# Fitting a minibinder to a four-helix bundle

The target is a four-helix bundle protein from an unclassified member of Candidatus Saccharibacteria, though the sequence may cover just one domain. All structures and binding effects here were predicted by computer, and none is an experimental finding.

Target: MTGKIQNFTQLDAWRQSHELVLEVFRHCKKMPQYDSLKQQMERSALSITSNIAEGFGRQSFQDKKHFYIIARGSGYELLNQLIVAKDTGRLGEEEFDKLTQFSLDSTRLIHGLIRSLVKNDNTNS

Starting binder, 68 residues: MSEEEEEELEEEIEELIDEAFDAADSGDVPAIRKLLPKITALSRRIGSEEERREIRNATIALRYLESR

The target's site is helical, with hydrophobic residues such as Tyr76, Leu79, Ile83 and Leu104 among charged ones such as Arg72, Glu77 and Arg115. The binder met it mainly through helices 1 and 3. In each round, a script mutated the best binder so far, called the baseline.

## Salt bridges and the Tyr76 surface

Round 1 changed glutamate 14 to leucine, alanine 58 to valine and arginine 68 to tryptophan, and predicted binding was reduced. The binder's Glu14 and Arg68 had formed salt bridges with the target's Arg72 and Asp97, while Ala58 rested on its Tyr76. Uncharged replacements cannot make such bridges, but the variant had no reliable pose to confirm a cause.

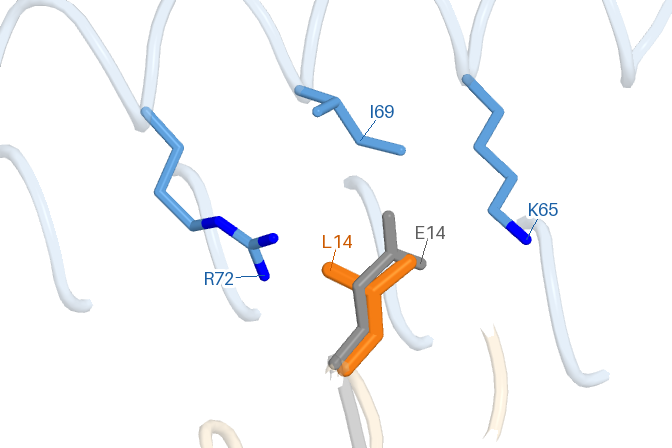
Glutamate 14 to leucine, overlaid on the earlier pose near target Lys65, Ile69 and Arg72, with the old side chain gray, the new one orange and target residues blue. These views use one predicted model apiece and draw its polar contacts as dashes; only those that persist from model to model count as bonds in the text.

Round 2, with isoleucine 17 to arginine, phenylalanine 21 to leucine and tyrosine 64 to phenylalanine, came out behind in the prediction. The binder's Ile17 had grazed the target's Tyr76, Phe21 had packed against it, and Tyr64 had covered the target's Ile83 and Phe96. No convincing pose emerged, perhaps partly because leucine offers less flat surface than a ring.

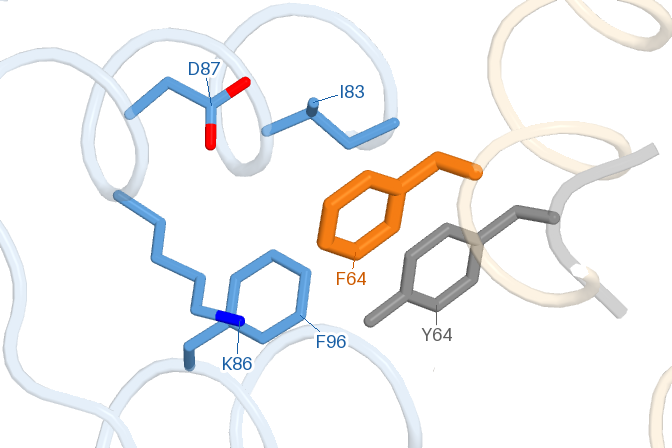
Tyrosine 64 to phenylalanine, with target Ile83, Lys86, Asp87 and Phe96.

In round 3, alanine 58 to glycine and arginine 68 to methionine left predicted binding unchanged. Glycine only brushed the target's Tyr76, and methionine gave up the bridge to its Asp97, suggesting that neither original contact was essential. The starting design remained the baseline.

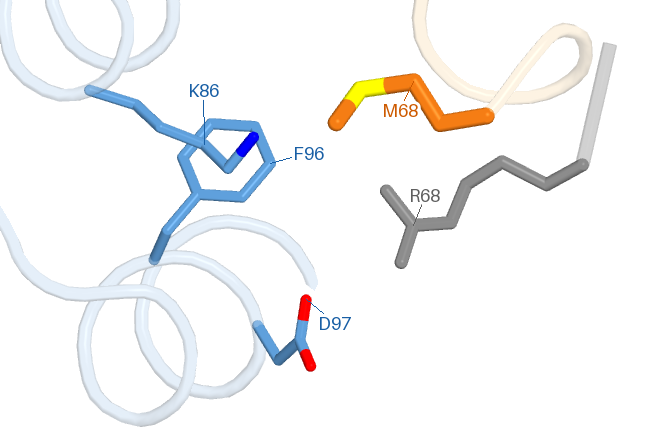
Arginine 68 to methionine, with target Lys86, Phe96 and Asp97.

Round 4 took glutamate 7 to tyrosine and asparagine 57 to valine, which was expected to reduce affinity. The binder's Glu7 had hardly reached the target's Gln62, whereas Asn57 lay against its Tyr76 and Glu77. Nonpolar valine may suit that acidic neighbor poorly, though the variant could not be placed reliably.

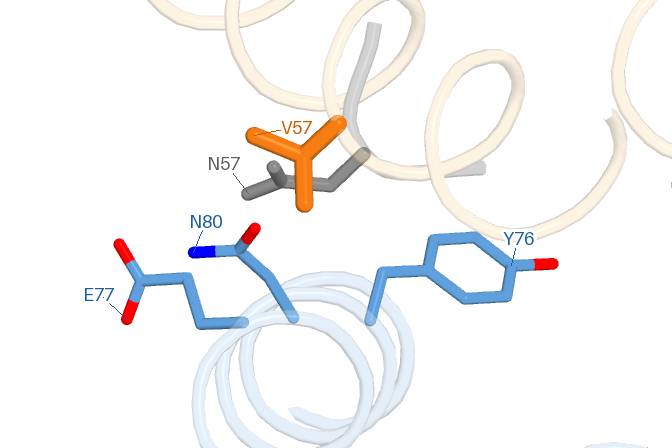
Asparagine 57 to valine, with target Tyr76, Glu77 and Asn80.

## Around His111 and Glu77

Round 5 combined glutamate 11 to lysine, aspartate 18 to leucine and leucine 65 to lysine. Predicted binding was greatly improved, making this the baseline. The binder's Asp18 had hydrogen-bonded to the target's His111; Leu18 instead packed on its Arg115 and Val118, plausibly a good match for valine and arginine's nonpolar stem. Neither new lysine kept its predecessor's contact, with the target's Lys65 and Leu104 respectively.

The pose also shifted, further blurring the credit. The binder's Phe21, Asp22 and Glu54 gained contacts with the target's Arg72, His111 and Ile69, respectively. Meanwhile the binder's Glu14 and Asp25 lost their bridges to the target's Arg72 and Arg108, and Ala58 stopped packing on its Tyr76.

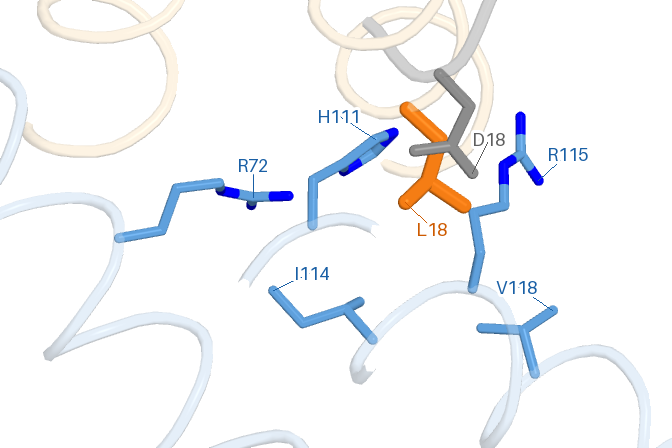
Aspartate 18 to leucine, with the old binder overlaid on the new pose near target Arg72, His111, Ile114, Arg115 and Val118.

In round 6, glutamate 54 to glutamine and asparagine 57 to histidine came out ahead in the prediction, and both were kept. The binder's Gln54 stayed on the target's Ile69 and traded a salt bridge with its Arg72 for a hydrogen bond. His57 retained packing on the target's Gly73 and Tyr76 and also hydrogen-bonded to its Glu77. A ring that both packs and donates a hydrogen bond seems well suited here.

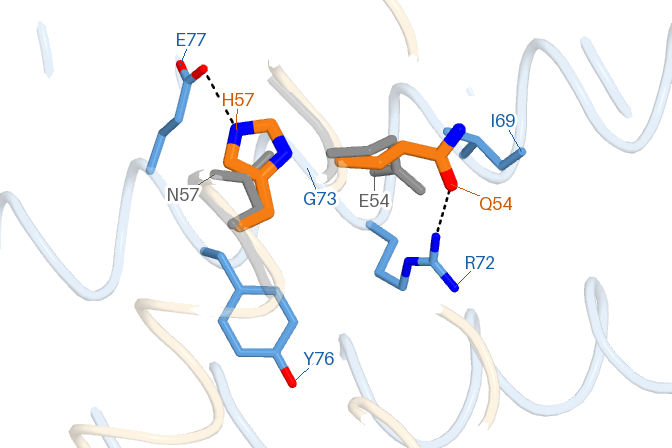
Asparagine 57 to histidine and glutamate 54 to glutamine, with target Ile69, Arg72, Gly73, Tyr76 and Glu77.

## The target's basic residues

Round 7 introduced glutamate 14 to arginine, aspartate 22 to serine and tyrosine 64 to phenylalanine, reducing predicted binding. The binder's Arg14 lost the salt bridge Glu14 now made with the target's Lys65. Ser22 held the hydrogen bond to the target's His111 but not the bridge to its Arg115. Phe64 preserved the packing and added the target's Thr100, so the missing acids look the likelier cause.

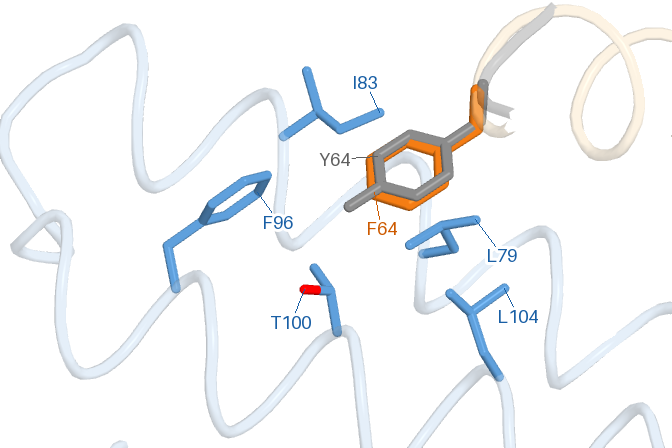
Tyrosine 64 to phenylalanine, with target Leu79, Ile83, Phe96, Thr100 and Leu104.

With isoleucine 17 to aspartate and leucine 18 to histidine, round 8 fell far behind in the prediction. The binder's Ile17 had only skimmed the target's Arg72, but Leu18 had nestled against its His111, Arg115 and Val118. Making this patch polar may have been costly, although no dependable pose was left to inspect.

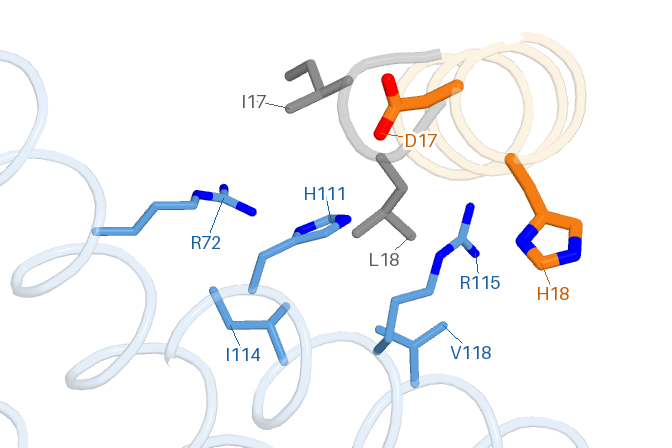
Leucine 18 to histidine and isoleucine 17 to aspartate, overlaid on the earlier pose near target Arg72, His111, Arg115 and Val118.

Round 9, glutamate 19 to aspartate plus arginine 63 to tyrosine, was expected to enhance affinity and became the baseline. The binder's Asp19 formed a salt bridge with the target's Arg115, which the longer glutamate had scarcely reached. Tyr63 laid its ring on the target's Ile83, where arginine had made no lasting contact. The binder's Ile60 also settled onto the target's Leu79 and Asn80, and Glu50 onto its Ile69. Either mutation could have driven the gain.

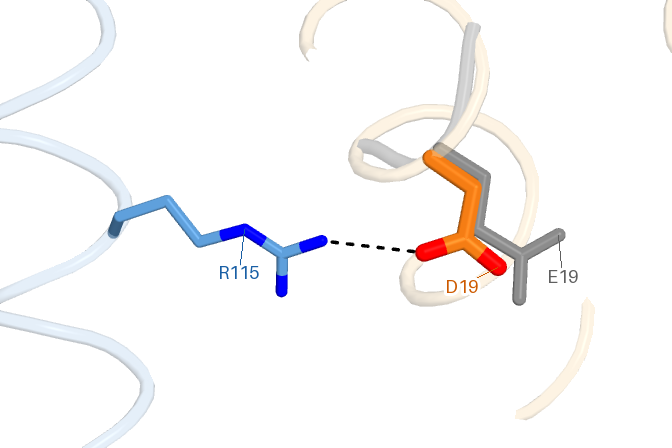
Glutamate 19 to aspartate, with target Arg115.

## The margins of the interface

Round 10 changed glutamate 3 to proline and arginine 33 to lysine, and predicted binding was unchanged. Neither binder position held onto the target before or after, and the baseline stayed.

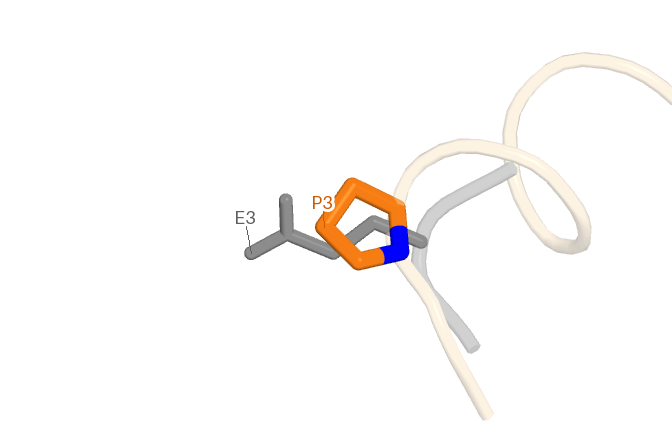
Glutamate 3 to proline, with no target residue close enough to draw.

In round 11, alanine 24 to valine, glycine 27 to glutamate and serine 43 to alanine sharply reduced predicted binding. The binder's position 24 still just grazed the target's Tyr76, and the other two remained unengaged. The binder's Leu18 lost its packing on the target's His111, but the contacts hardly explain so large a drop. Bulkier valine, or losing a flexible loop glycine, may have strained the binder.

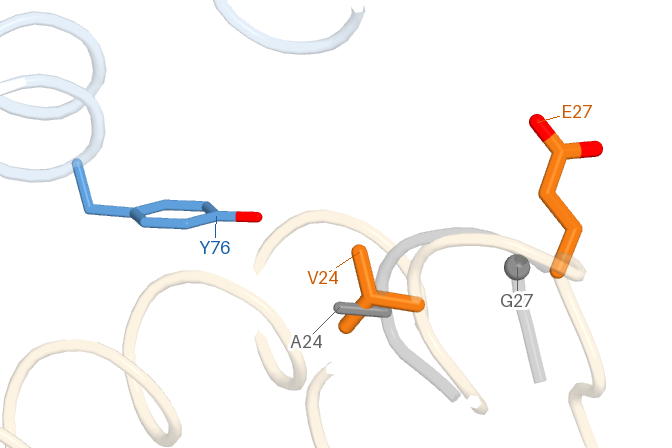
Alanine 24 to valine and glycine 27 to glutamate, with target Tyr76.

Round 12 paired lysine 11 to alanine with isoleucine 46 to valine and came out level in the prediction. Only a glancing contact between the binder's Lys11 and the target's Asn122 disappeared; position 46, in helix 2, had no stable contact either way. Neither mutation was kept.

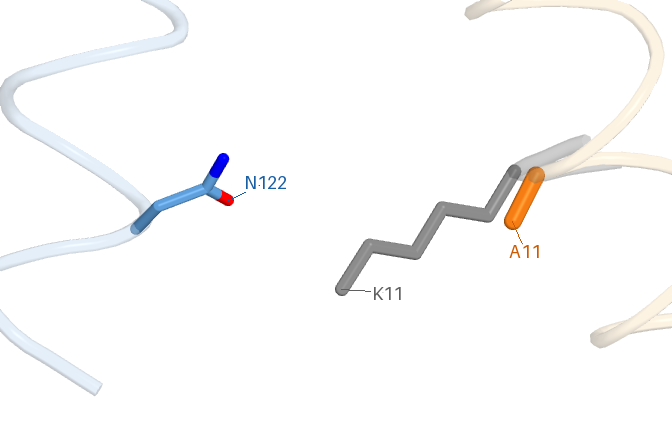
Lysine 11 to alanine, with target Asn122.

Arginine 53 to lysine and lysine 65 to phenylalanine, in round 13, left predicted binding unchanged and were not adopted. The binder's position 53 stayed unengaged, while Phe65 packed on the target's Leu104, which lysine had only brushed. The binder's Leu18 and Asp22 gained backbone hydrogen bonds with the target's His111, but Arg56 lost its bridge to the target's Glu77. These shifts may have canceled out.

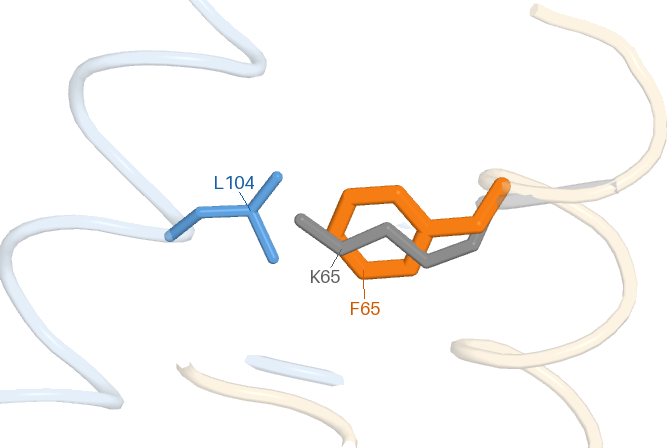
Lysine 65 to phenylalanine, with target Leu104.

Round 14 tried serine 2 to threonine and glutamate 50 to asparagine, with no expected effect on affinity, so the baseline held. The binder's position 2 stayed clear of the target. Asn50 dropped glutamate's hydrogen bond to the target's His66 and most of its packing on the target's Ile69, suggesting this edge contributed little.

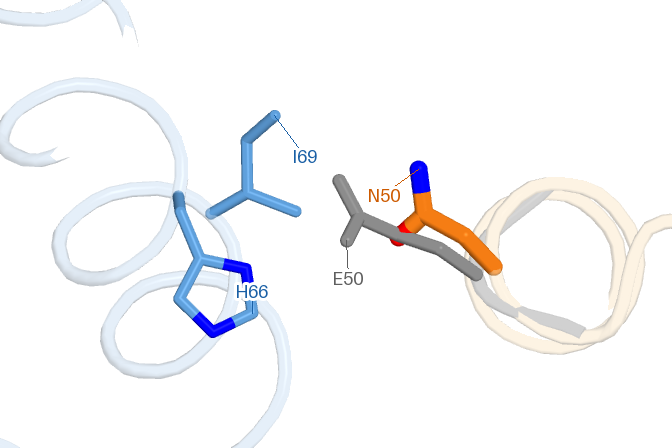
Glutamate 50 to asparagine, with target His66 and Ile69.

## The packed side chains and helix 2

Round 15 brought leucine 18 to phenylalanine, tyrosine 64 to lysine and arginine 68 to glutamine. Predicted binding was severely reduced, with no trustworthy pose. The binder's Tyr64 had covered the target's Leu79, Ile83, Phe96 and Leu104 and hydrogen-bonded to its Thr100, a largely greasy site likely to disfavor lysine. Phenylalanine may also have crowded the spot by the target's Val118, and glutamine could not replace arginine's bridges to its Glu93 and Asp97.

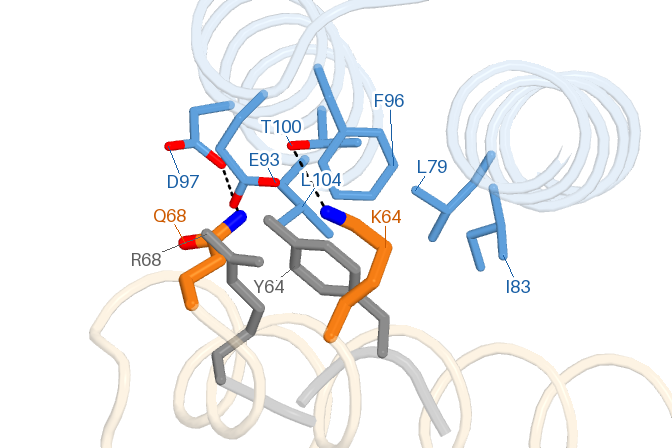
Tyrosine 64 to lysine and arginine 68 to glutamine, with target Leu79, Ile83, Glu93, Phe96, Asp97, Thr100 and Leu104.

In round 16, lysine 34 to arginine, serine 43 to alanine and arginine 52 to aspartate drew level in the prediction and were set aside. None of these binder positions engaged the target. The backbone bonds and lost bridge of round 13 recurred, and the binder's Glu50 slipped off the target's Ile69. Since Ala43 was tolerated here, round 11's drop more likely came from Val24 or Glu27.

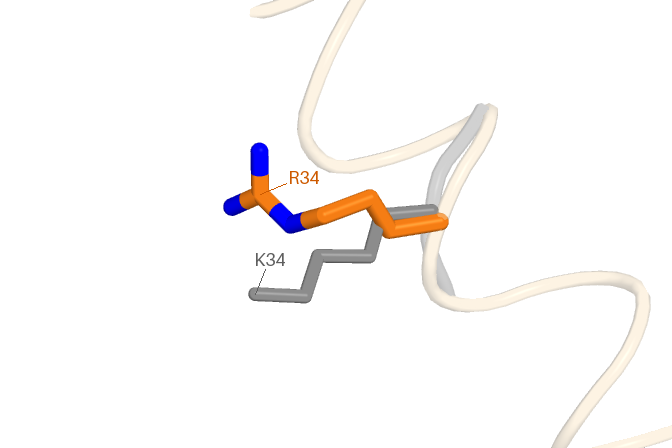
Lysine 34 to arginine, with no target residue close enough to draw.

Round 17, with phenylalanine 21 to proline, alanine 24 to valine and glutamine 54 to asparagine, finished far behind in the prediction and lacked a credible pose. The binder's Phe21 had spanned the target's Arg72, Tyr76 and His111; proline removes that aromatic ring and tends to break helices. The shorter Asn54 may have missed the target's Ile69 and Arg72, and Val24 was already suspect.

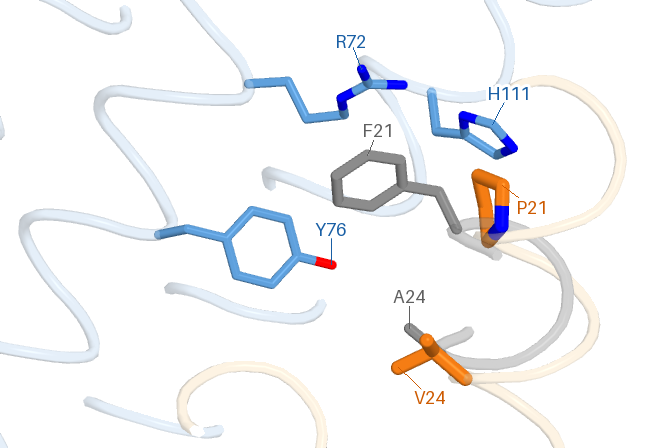
Phenylalanine 21 to proline and alanine 24 to valine, overlaid on the earlier pose near target Arg72, Tyr76 and His111.

Round 18 changed glutamate 14 to isoleucine, phenylalanine 21 to methionine and aspartate 25 to glutamine, and was expected to reduce affinity greatly. The variant could not be placed with confidence. Flexible methionine may be a poor substitute for the ring, but the binder also lost the acids facing the target's Lys65 and Arg108.

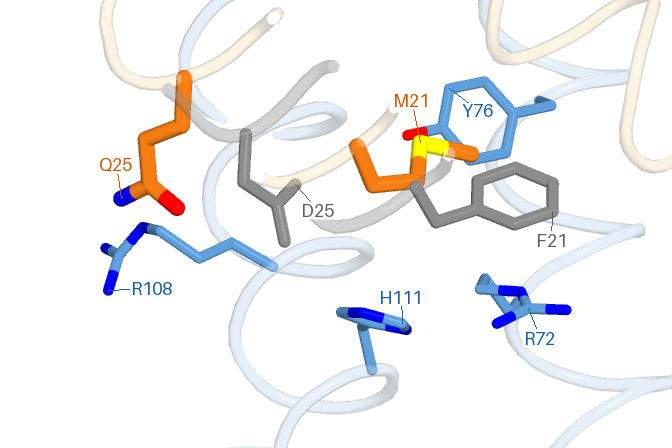
Phenylalanine 21 to methionine and aspartate 25 to glutamine, overlaid on the earlier pose near target Arg72, Tyr76, Arg108 and His111.

## What this target wants

The best design was the round 9 baseline, carrying the mutations of rounds 5, 6 and 9. Its interface was confidently modelled, and its predicted binding far exceeded that of the starting binder.

Final binder: MSEEEEEELEKEIEELILDAFDAADSGDVPAIRKLLPKITALSRRIGSEEERRQIRHATIALYYKESR

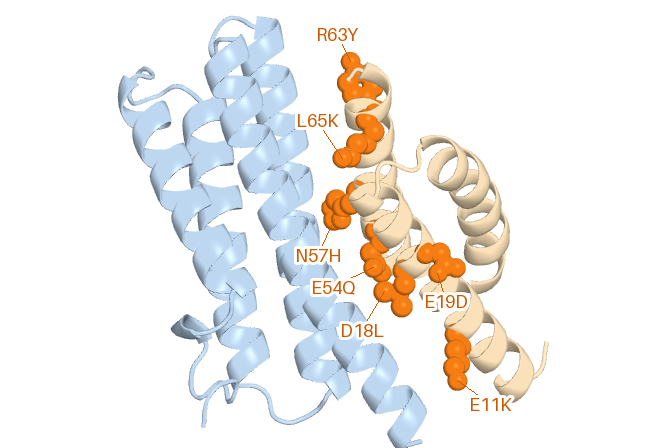
The final complex, with the target pale blue, the binder pale orange and side chains that differ from the start as orange spheres.

Because mutations came in groups, individual preferences remain inferences. On the binder's helix 1, the predictions favor leucine at 18 against the target's Val118, phenylalanine at 21 across its Arg72, Tyr76 and His111, and acids at 14, 19 and 22 facing its Lys65 and Arg115.

On helix 3, they favor glutamine at 54 and histidine at 57 to hydrogen-bond with the target's Arg72 and Glu77, with isoleucine at 60 and tyrosines at 63 and 64 covering its Leu79 and Ile83 patch. They argue against removing the ring at binder position 21, putting a polar or aromatic side chain at 18 or a charge at 64, stripping helix 1 of its contacting acids, and enlarging Ala24 or Gly27.